Mutations at the interface of a minibinder designed against hemerythrin

The target was a hemerythrin from Comamonadaceae, possibly a single domain of the full protein. The site was a helical surface on which hydrophobic side chains lay among acidic and basic ones.

Target sequence: MAHQSLQIIRDEHKTLAAMLRALGRMIDRGPGDEPERYFDVMRATLFYIDEFPERQHHPKESLLLFPQLLRVAPQCQEVLQRLEKDHAGSERAVRELQHLLLGWELVGDSRRQTFEDAARHYLDLYLRHMQLEDAEVLPLAEQVLSDADWRALDAAFATNCDPLSGKYPRDPVYDRLFTRIARDAASH

Starting binder sequence: MKSEEERLIRFFKRLLKKLKRYKKEMENGDDEYRIDYRMAWRTAAFLADSNPELRKEFFKMLRRN

Folding the sequences together gives this model.
């Protein structure tokens, strides 16, 4: 039987990967003949990639999963510290991307390459970050955490809690935003 | 150059109109506008942070409510 918290993290990685790949496809395609709609969809996509990880995804890892894994498998301290740096770095980077997108939209095409270069770099780093978690960290956690550990994590993931504790229950607004972006990106 | 500032001001004014509309729709119980409000707010904050005249307009809009 799969652990619910583990499945939630894996599903969130799939959702983020889908959104990152949609961003990449929109960059490859460009604005076409509807530039205003293009920038609206791009802005929504970056907003999702900014808010969902920071508010929902990273806290589950940083405040719940990683501390339990470190307790049981202290040899993973270095990889977990790297992943924490990646979380902070990616949160800053996506805020910078939102600034760069506005620069392209409002100043003009002289700013396009700067945005695209930064965005492609960000996509590569974050996809690799999740690949490291999926390939090495999550399987190790599945091997070394006890059934009691998983029951506690499952309960913590289900608990509605305030942001100061770092436990963030699922917020359906992000699912609705995802669906809107996927629909708008698919129509062109 | 001159048209860049004009585009920025027009974009910002439209953005403030969106913020007012979304806030009103949320007060009417339409939770669907919650994410649109947050997106518009973030965009306005980005622009206001880098431009004192836009910052002045942003705070003026906030104080009227």
């Amino acid at each position: 039987m799969a652990h619910q918290s583990l499945q939630i993290i894996r599903d969130e990685h799939k959702t983020l990967a889908a959104m990152l790949r949609a961003l990449g496809r929109m960059i490859d395609r460009g604005p076409g003949d509807e530039p205003e709609r293009y920038f609206d969809v791009m802005r929504a996509t970056l907003f999702y990639i900014d808010e969902f990880p920071e508010r929902q995804h990273h806290p589950k890892e940083s405040l719940l999963l990683f501390p339990q894994l470190l307790r049981v498998a202290p040899q993973c301290q270095e990889v977990l510290q790297r992943l924490e740096k990646d979380h902070a770095g990616s949160e800053r980077a996506v805020r910078e991307l939102q600034h760069l997108l506005l620069g392209w939209e409002l100043v003009g095409d002289s700013r396009r390459q700067t945005f695209e270069d930064a965005a492609r770099h960000y996509l590569d780093l974050y996809l690799r970050h999740m690949q490291l978690e999926d390939a090495e960290v999550l399987p190790l956690a599945e091997q070394v955490l006890s059934d009691a550990d998983w029951r506690a994590l499952d309960a913590a993931f289900a608990t509605n809690c305030d942001p100061l504790s770092g436990k963030y229950p699922r917020d359906p607004v992000y699912d609705r935003l995802f669906t809107r972006i996927a629909r708008d990106a698919a129509s062109h | 150059m001159k048209s860049e500032e004009e585009r920025l001001i027009r974009f910002f004014k439209r953005l403030l109109k969106k913020l007012k509309r979304y806030k009103k729709e949320m007060e009417n119980g339409d939770d669907e506008y919650r994410i649109d409000y947050r997106m518009a707010w973030r965009t306005a904050a980005f622009l206001a942070d880098s431009n004192p005249e836009l910052r002045k307009e942003f705070f003026k809009m906030l104080r009227r409510n």

The 65-residue binder met the target through two helices. Helix 1 lay near target Leu106, and helix 2 ran from target Val173 past Phe47 to Leu102. All structures and binding effects described here were computed, not measured. Each mutant was made from the baseline, the best design up to that point, and compared with it. Mutations always refer to the binder and were carried forward only where stated.

The mutation I35F replaced a helix 2 isoleucine that lay against target Phe47, Val173 and Leu177. The variant was predicted to lose affinity for the target. The phenylalanine touched the same residues, so the contacts alone did not explain the loss.

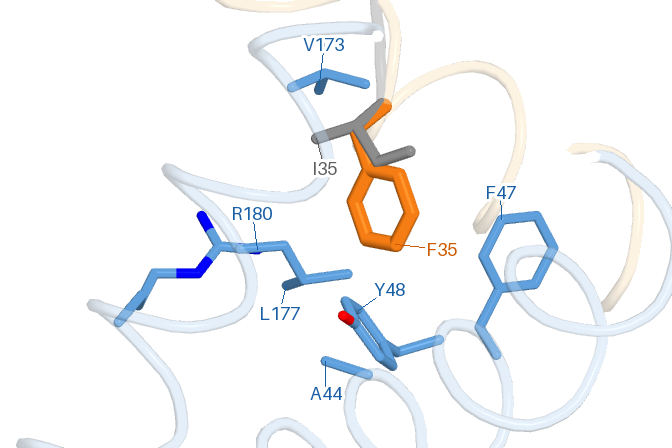
I35F, with the old side chain in gray, the new one in orange, and target residues including Phe47, Val173 and Leu177 in blue. Dashes in these pictures mark polar contacts in a single prediction; only those that persist from model to model count as bonds in the text.

In E4I/R38F, the original Glu4 of helix 1 grazed target Val107, while Arg38 of helix 2 formed a salt bridge with target Glu51 and a hydrogen bond with target Tyr174. After these mutations, the predicted affinity was much lower. No reliable complex was obtained. Phenylalanine can make neither polar interaction, a plausible cause, although the two mutations were not separated.

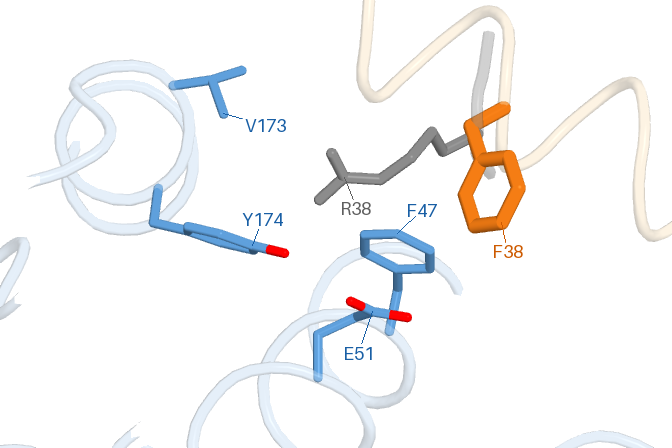
R38F with target Phe47, Glu51, Val173 and Tyr174.

D36P/M39L altered two helix 2 residues: Asp36, which paired with target Arg180, and Met39, which rested on target Ala44 and Phe47. With these changes, the binder was expected to bind far less tightly, and its placement became uncertain. Proline removes the charge and lacks the backbone amide hydrogen used in helical bonding, making it the likelier culprit.

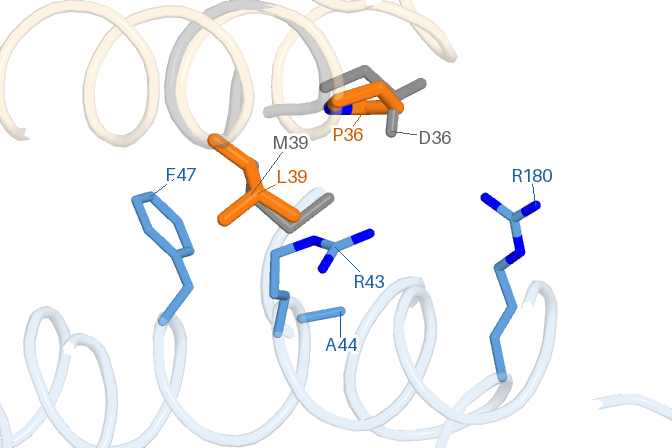
D36P and M39L with target Arg43, Ala44, Phe47 and Arg180.

E4R/R7E/L8S/R38T combined another replacement of Arg38 with changes in helix 1. There, Arg7 hydrogen-bonded to the backbone of target Leu106, and Glu4 and Leu8 lightly touched target Val107 and Leu106, respectively. The mutant was predicted to lose much of its affinity and had no well-defined binding mode. Removing both arginines may have loosened both helices at once.

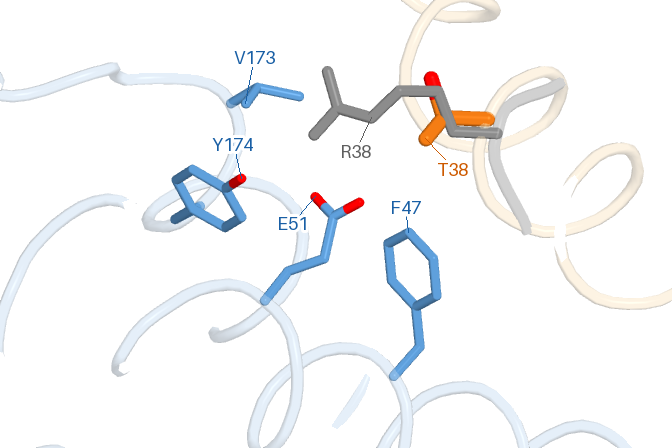
R38T, superposed on the baseline pose, with target Phe47, Glu51 and Tyr174.

K2L changed a lysine in the N-terminal loop that had no persistent contact with the target. After K2L, the computed affinity was about the same, and the baseline was kept. The leucine also stayed out of the interface. Contacts appeared between binder Glu4 and target Val107 and between binder Arg14 and target Glu36, without evident benefit.

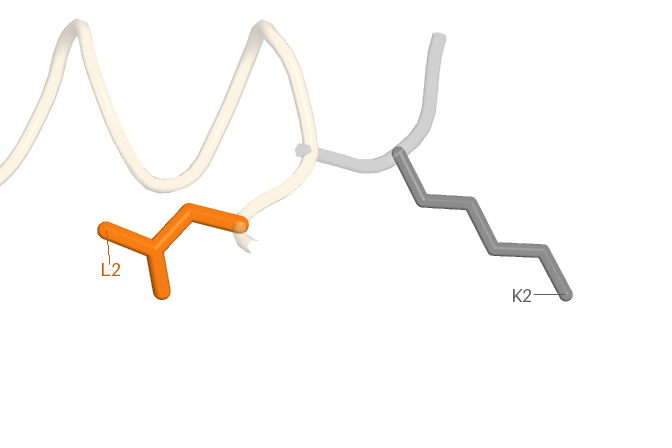
K2L, with the baseline superposed on the mutant pose and no target residue near enough to draw.

F46M replaced a helix 2 phenylalanine that lay against target Gln98, His99 and Leu102. With F46M, the binder was expected to bind more tightly, and this mutant became the baseline. Met46 contacted target Gln98 and His99 and found no new partner. A slender, flexible side chain may have suited this partly polar patch better than a rigid ring.

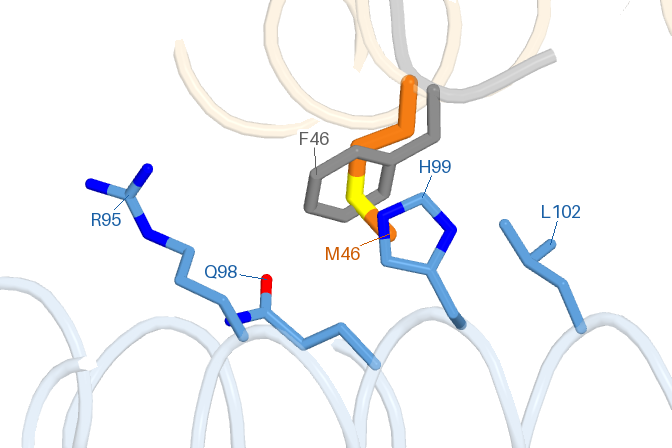
F46M with target Arg95, Gln98, His99 and Leu102.

L8F/M39Y put aromatic rings in place of Leu8, which grazed target Leu106, and Met39, which now touched target Ala44, Phe47 and Leu177. The variant was predicted to suffer a large loss of affinity. Phe8 reached target Leu106 and Val107. Tyr39 stayed on target Phe47 and hydrogen-bonded to target Arg43, but left the methionine's other partners, and binder Thr43 parted from target Leu102. The tyrosine may have been too bulky to let helix 2 sit closely, though L8F could have contributed.

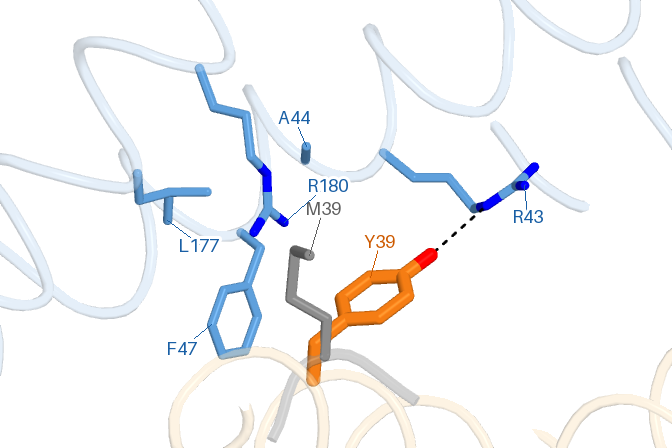
M39Y with target Arg43, Ala44, Phe47 and Leu177.

I35V/M46K shortened Ile35, which contacted target Phe47, Val173 and Leu177, and put a charge in place of Met46, beside target Gln98 and His99. After this pair of mutations, the modelled affinity was far lower, and the binder could not be placed with confidence. Valine may have underfilled its hydrophobic site, and lysine may have been unfavorable near target Arg95.

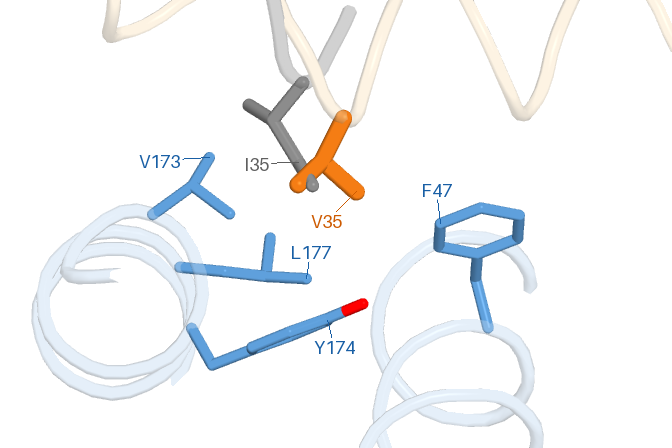
I35V with target Phe47, Val173, Tyr174 and Leu177.

I35F was then made in the Met46 background, where Ile35 still lay on target Phe47, Val173 and Leu177. With this mutation, the binder was expected to bind less tightly. The ring kept the same partners, while binder Arg38 gained contact with target Phe47 and lost its hydrogen bond to target Tyr174. The larger residue may have disturbed its neighbor without adding useful packing.

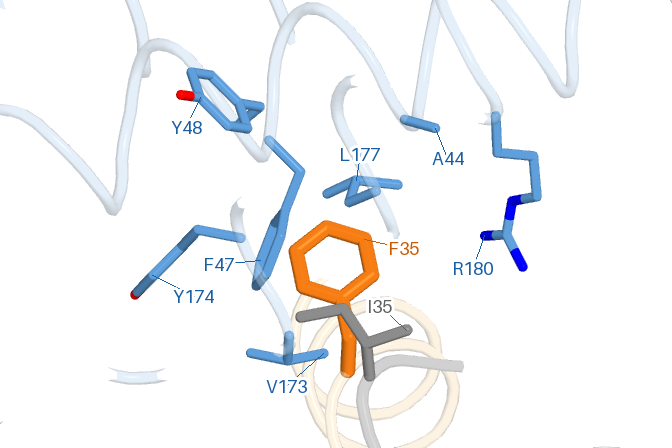
I35F with target Phe47, Tyr48, Val173, Tyr174 and Leu177.

L8A/F11L reduced two helix 1 side chains: Leu8, at the edge of target Leu106, and Phe11, which covered target Leu102 and Leu106. The variant was predicted to gain affinity and became the baseline. Ala8 sat against target Leu106, and Leu11 against target Arg43. Binder Glu4 and Arg7 also settled onto target Leu106, with Glu4 reaching target Val107. Together, the smaller residues probably let helix 1 fit more closely.

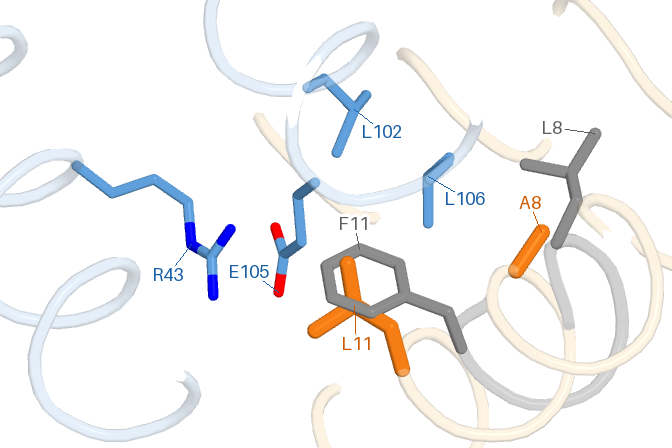
L8A and F11L with target Arg43, Leu102, Glu105 and Leu106.

M39L, made alone, replaced the methionine lying on target Ala44, Phe47 and Leu177. After M39L, the predicted affinity was essentially unchanged, and Met39 was retained. Leucine kept the contacts with target Ala44 and Phe47, suggesting that either aliphatic residue could serve here. This also pointed to proline as the problem in D36P/M39L, albeit in a different background.

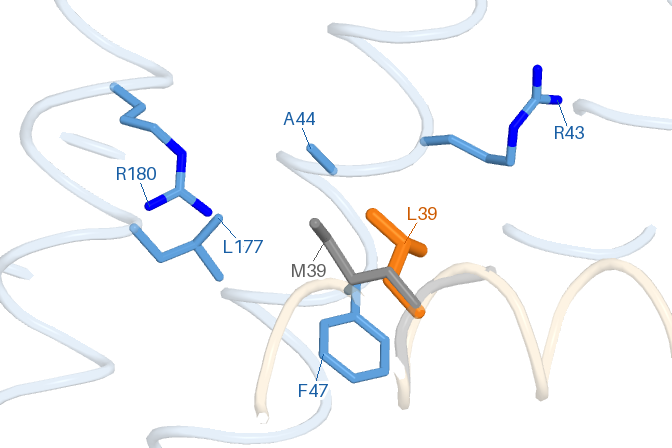
M39L with target Arg43, Ala44, Phe47 and Leu177.

A8W/R34H/R42N/M46S spanned the interface. Ala8 touched target Leu106, Arg34 paired with target Asp171, and Met46 lay on target Gln98, His99 and Leu102. Arg42 rested on target Phe47 and made polar bonds to target Asp50, Glu51 and Gln98. With these mutations, the binder was expected to bind much less tightly, and no dependable structure of the complex emerged. Lost salt bridges, reduced packing and crowding by tryptophan were all possible causes.

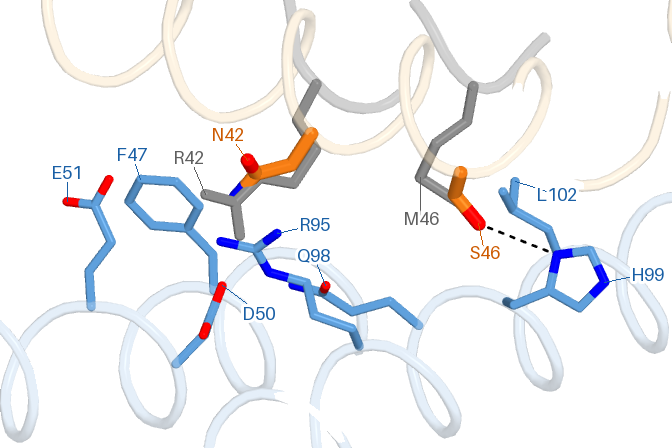
R42N and M46S with target Phe47, Asp50, Glu51, Gln98, His99 and Leu102.

R7M/E32R/R38N/L47Y replaced Arg7, now hydrogen-bonded to the backbone of target Leu106 and Val107, and three helix 2 residues. Of these, Glu32 paired with target Arg176, Arg38 engaged target Phe47, Glu51 and Tyr174, and Leu47 touched target Leu102. The mutant was predicted to lose affinity sharply, and its orientation on the target was unresolved. Poorer charge complementarity was a likely factor, since an arginine would face target Arg176 while another was withdrawn from target Glu51.

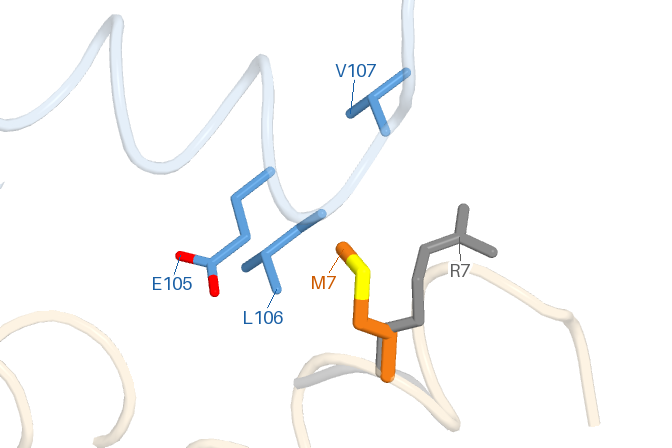
R7M, superposed on the baseline pose, with target Glu105, Leu106 and Val107.

R7N/R38E changed only the two arginines, one bonded to the target backbone and the other to target Glu51 and Tyr174. After these mutations, the computed affinity was lower. Asn7 kept the backbone hydrogen bond to target Leu106 but not that to Val107. Glu38 still touched target Phe47 but placed a negative charge beside target Glu51, probably turning an attraction into a repulsion.

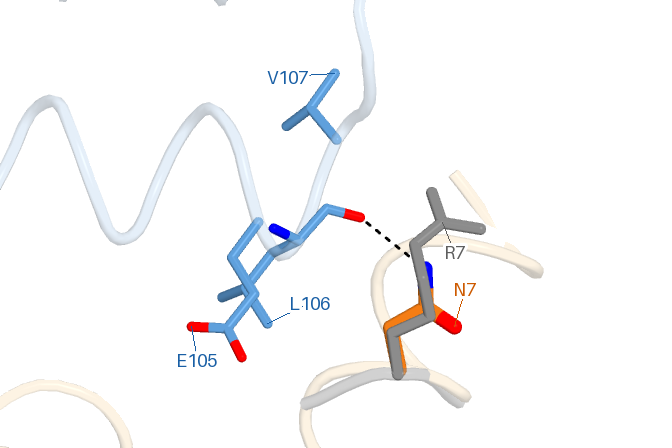
R7N with target Glu105, Leu106 and Val107.

In K13N/Y33A/I35F/A45S, Lys13 of helix 1 and Tyr33 and Ala45 of helix 2 had no lasting target contacts, whereas Ile35 touched target Phe47, Val173, Tyr174 and Leu177. With this combination, the binder was expected to bind more tightly, and all four mutations entered the baseline. Phe35 now nestled among target Phe47, Tyr48, Glu51, Tyr174, Leu177 and Ile181, and binder Glu32 gained a salt bridge to target Arg180. Binder Arg34 and Arg38 lost their bonds to target Asp171 and Tyr174, respectively. The other new residues stayed off the interface. Because I35F alone had twice been unfavorable, one or more of them, perhaps the nearby Ala33, may have allowed the ring to seat differently.

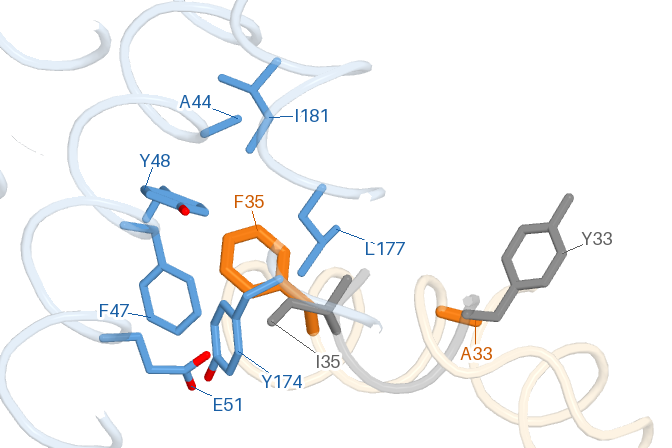
I35F and Y33A with target Phe47, Tyr48, Tyr174, Leu177 and Ile181.

E4L/L11F/F35Y/D36E added a hydroxyl to that ring and lengthened Asp36, a partner of target Arg180. It also replaced Glu4, which lay on target Leu106 and Val107, and Leu11, which only skimmed the target. The variant was predicted to lose a great deal of affinity. Leu4 and Glu36 preserved the earlier contacts, but Tyr35 touched only target Phe47 and Val173. Phe11 met target Leu102, Glu105 and Leu106, while binder Arg7 and Ala8 lost their packing against that last residue. The hydroxyl may have been costly to bury, and Phe11 may have propped helix 1 away.

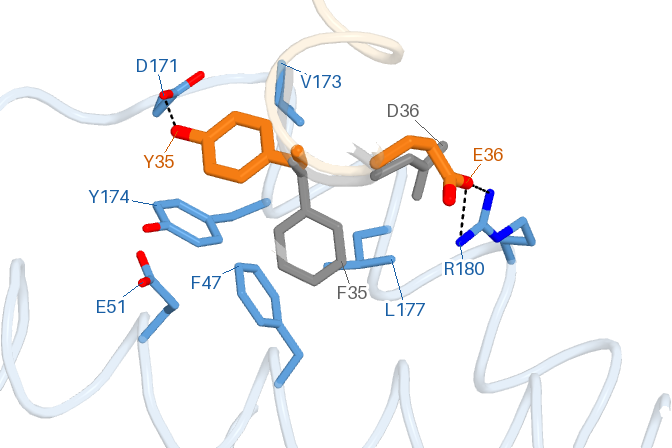
F35Y and D36E with target Phe47, Val173, Leu177 and Arg180.

E32Q/R38N neutralized Glu32, which paired with target Arg176 and Arg180, and Arg38, which paired with target Glu51. After these mutations, the predicted affinity was much lower. Gln32 touched target Val173 and hydrogen-bonded to target Arg176, while Asn38 scarcely reached target Phe47. Salt bridges from binder Lys18 and Asp31 to target Asp40 and Arg176 also disappeared. Others formed at binder Arg34 and Arg42, but apparently did not compensate.

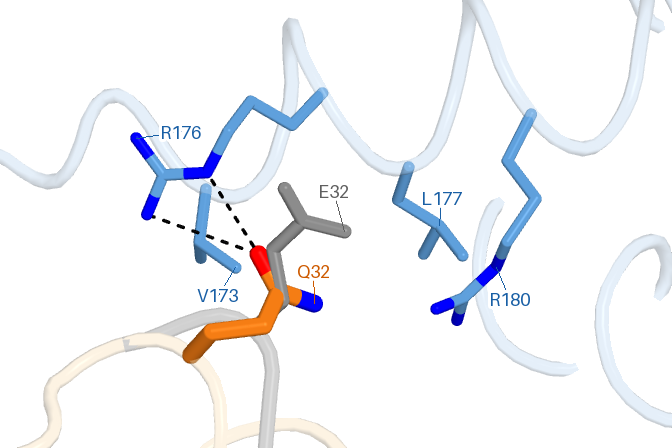
E32Q with target Val173, Arg176, Leu177 and Arg180.

The best design overall carried L8A/F11L/K13N/Y33A/I35F/A45S/F46M. It was predicted to bind far more tightly than the starting binder, and its interface was modelled with confidence.

Final binder sequence: MKSEEERAIRLFNRLLKKLKRYKKEMENGDDEARFDYRMAWRTASMLADSNPELRKEFFKMLRRN

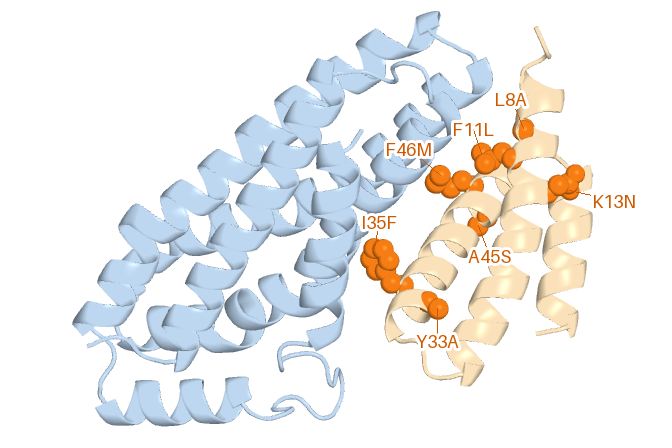
The final complex, with the target in pale blue, the binder in pale orange and the side chains that differ from the start as orange spheres.

The predictions favored a binder whose helix 2 combined hydrophobic packing around target Phe47 with complementary charges. Phenylalanine was preferred at binder position 35, but only in the company of K13N/Y33A/A45S, when it reached target Tyr48 and Ile181. Position 39 accepted methionine or leucine, and methionine outperformed phenylalanine at position 46. In the favored charge pattern, binder Asp31, Glu32 and Asp36 faced target Arg176 and Arg180, while binder Arg38 and Arg42 faced target Glu51 and Asp50.

On helix 1, the predictions favored the smaller pair Ala8 and Leu11, with Arg7 bonded to the backbone of target Leu106 and Val107, and Arg14 and Lys18 opposite target Glu36 and Asp40. They disfavored every mutant lacking binder Arg38, as well as those with proline at position 36, tyrosine at 35 or 39, an aromatic residue at 8, lysine or serine at 46, or no acid at 32. These cautions all came from combined mutations, so the cost of each alone remained an inference.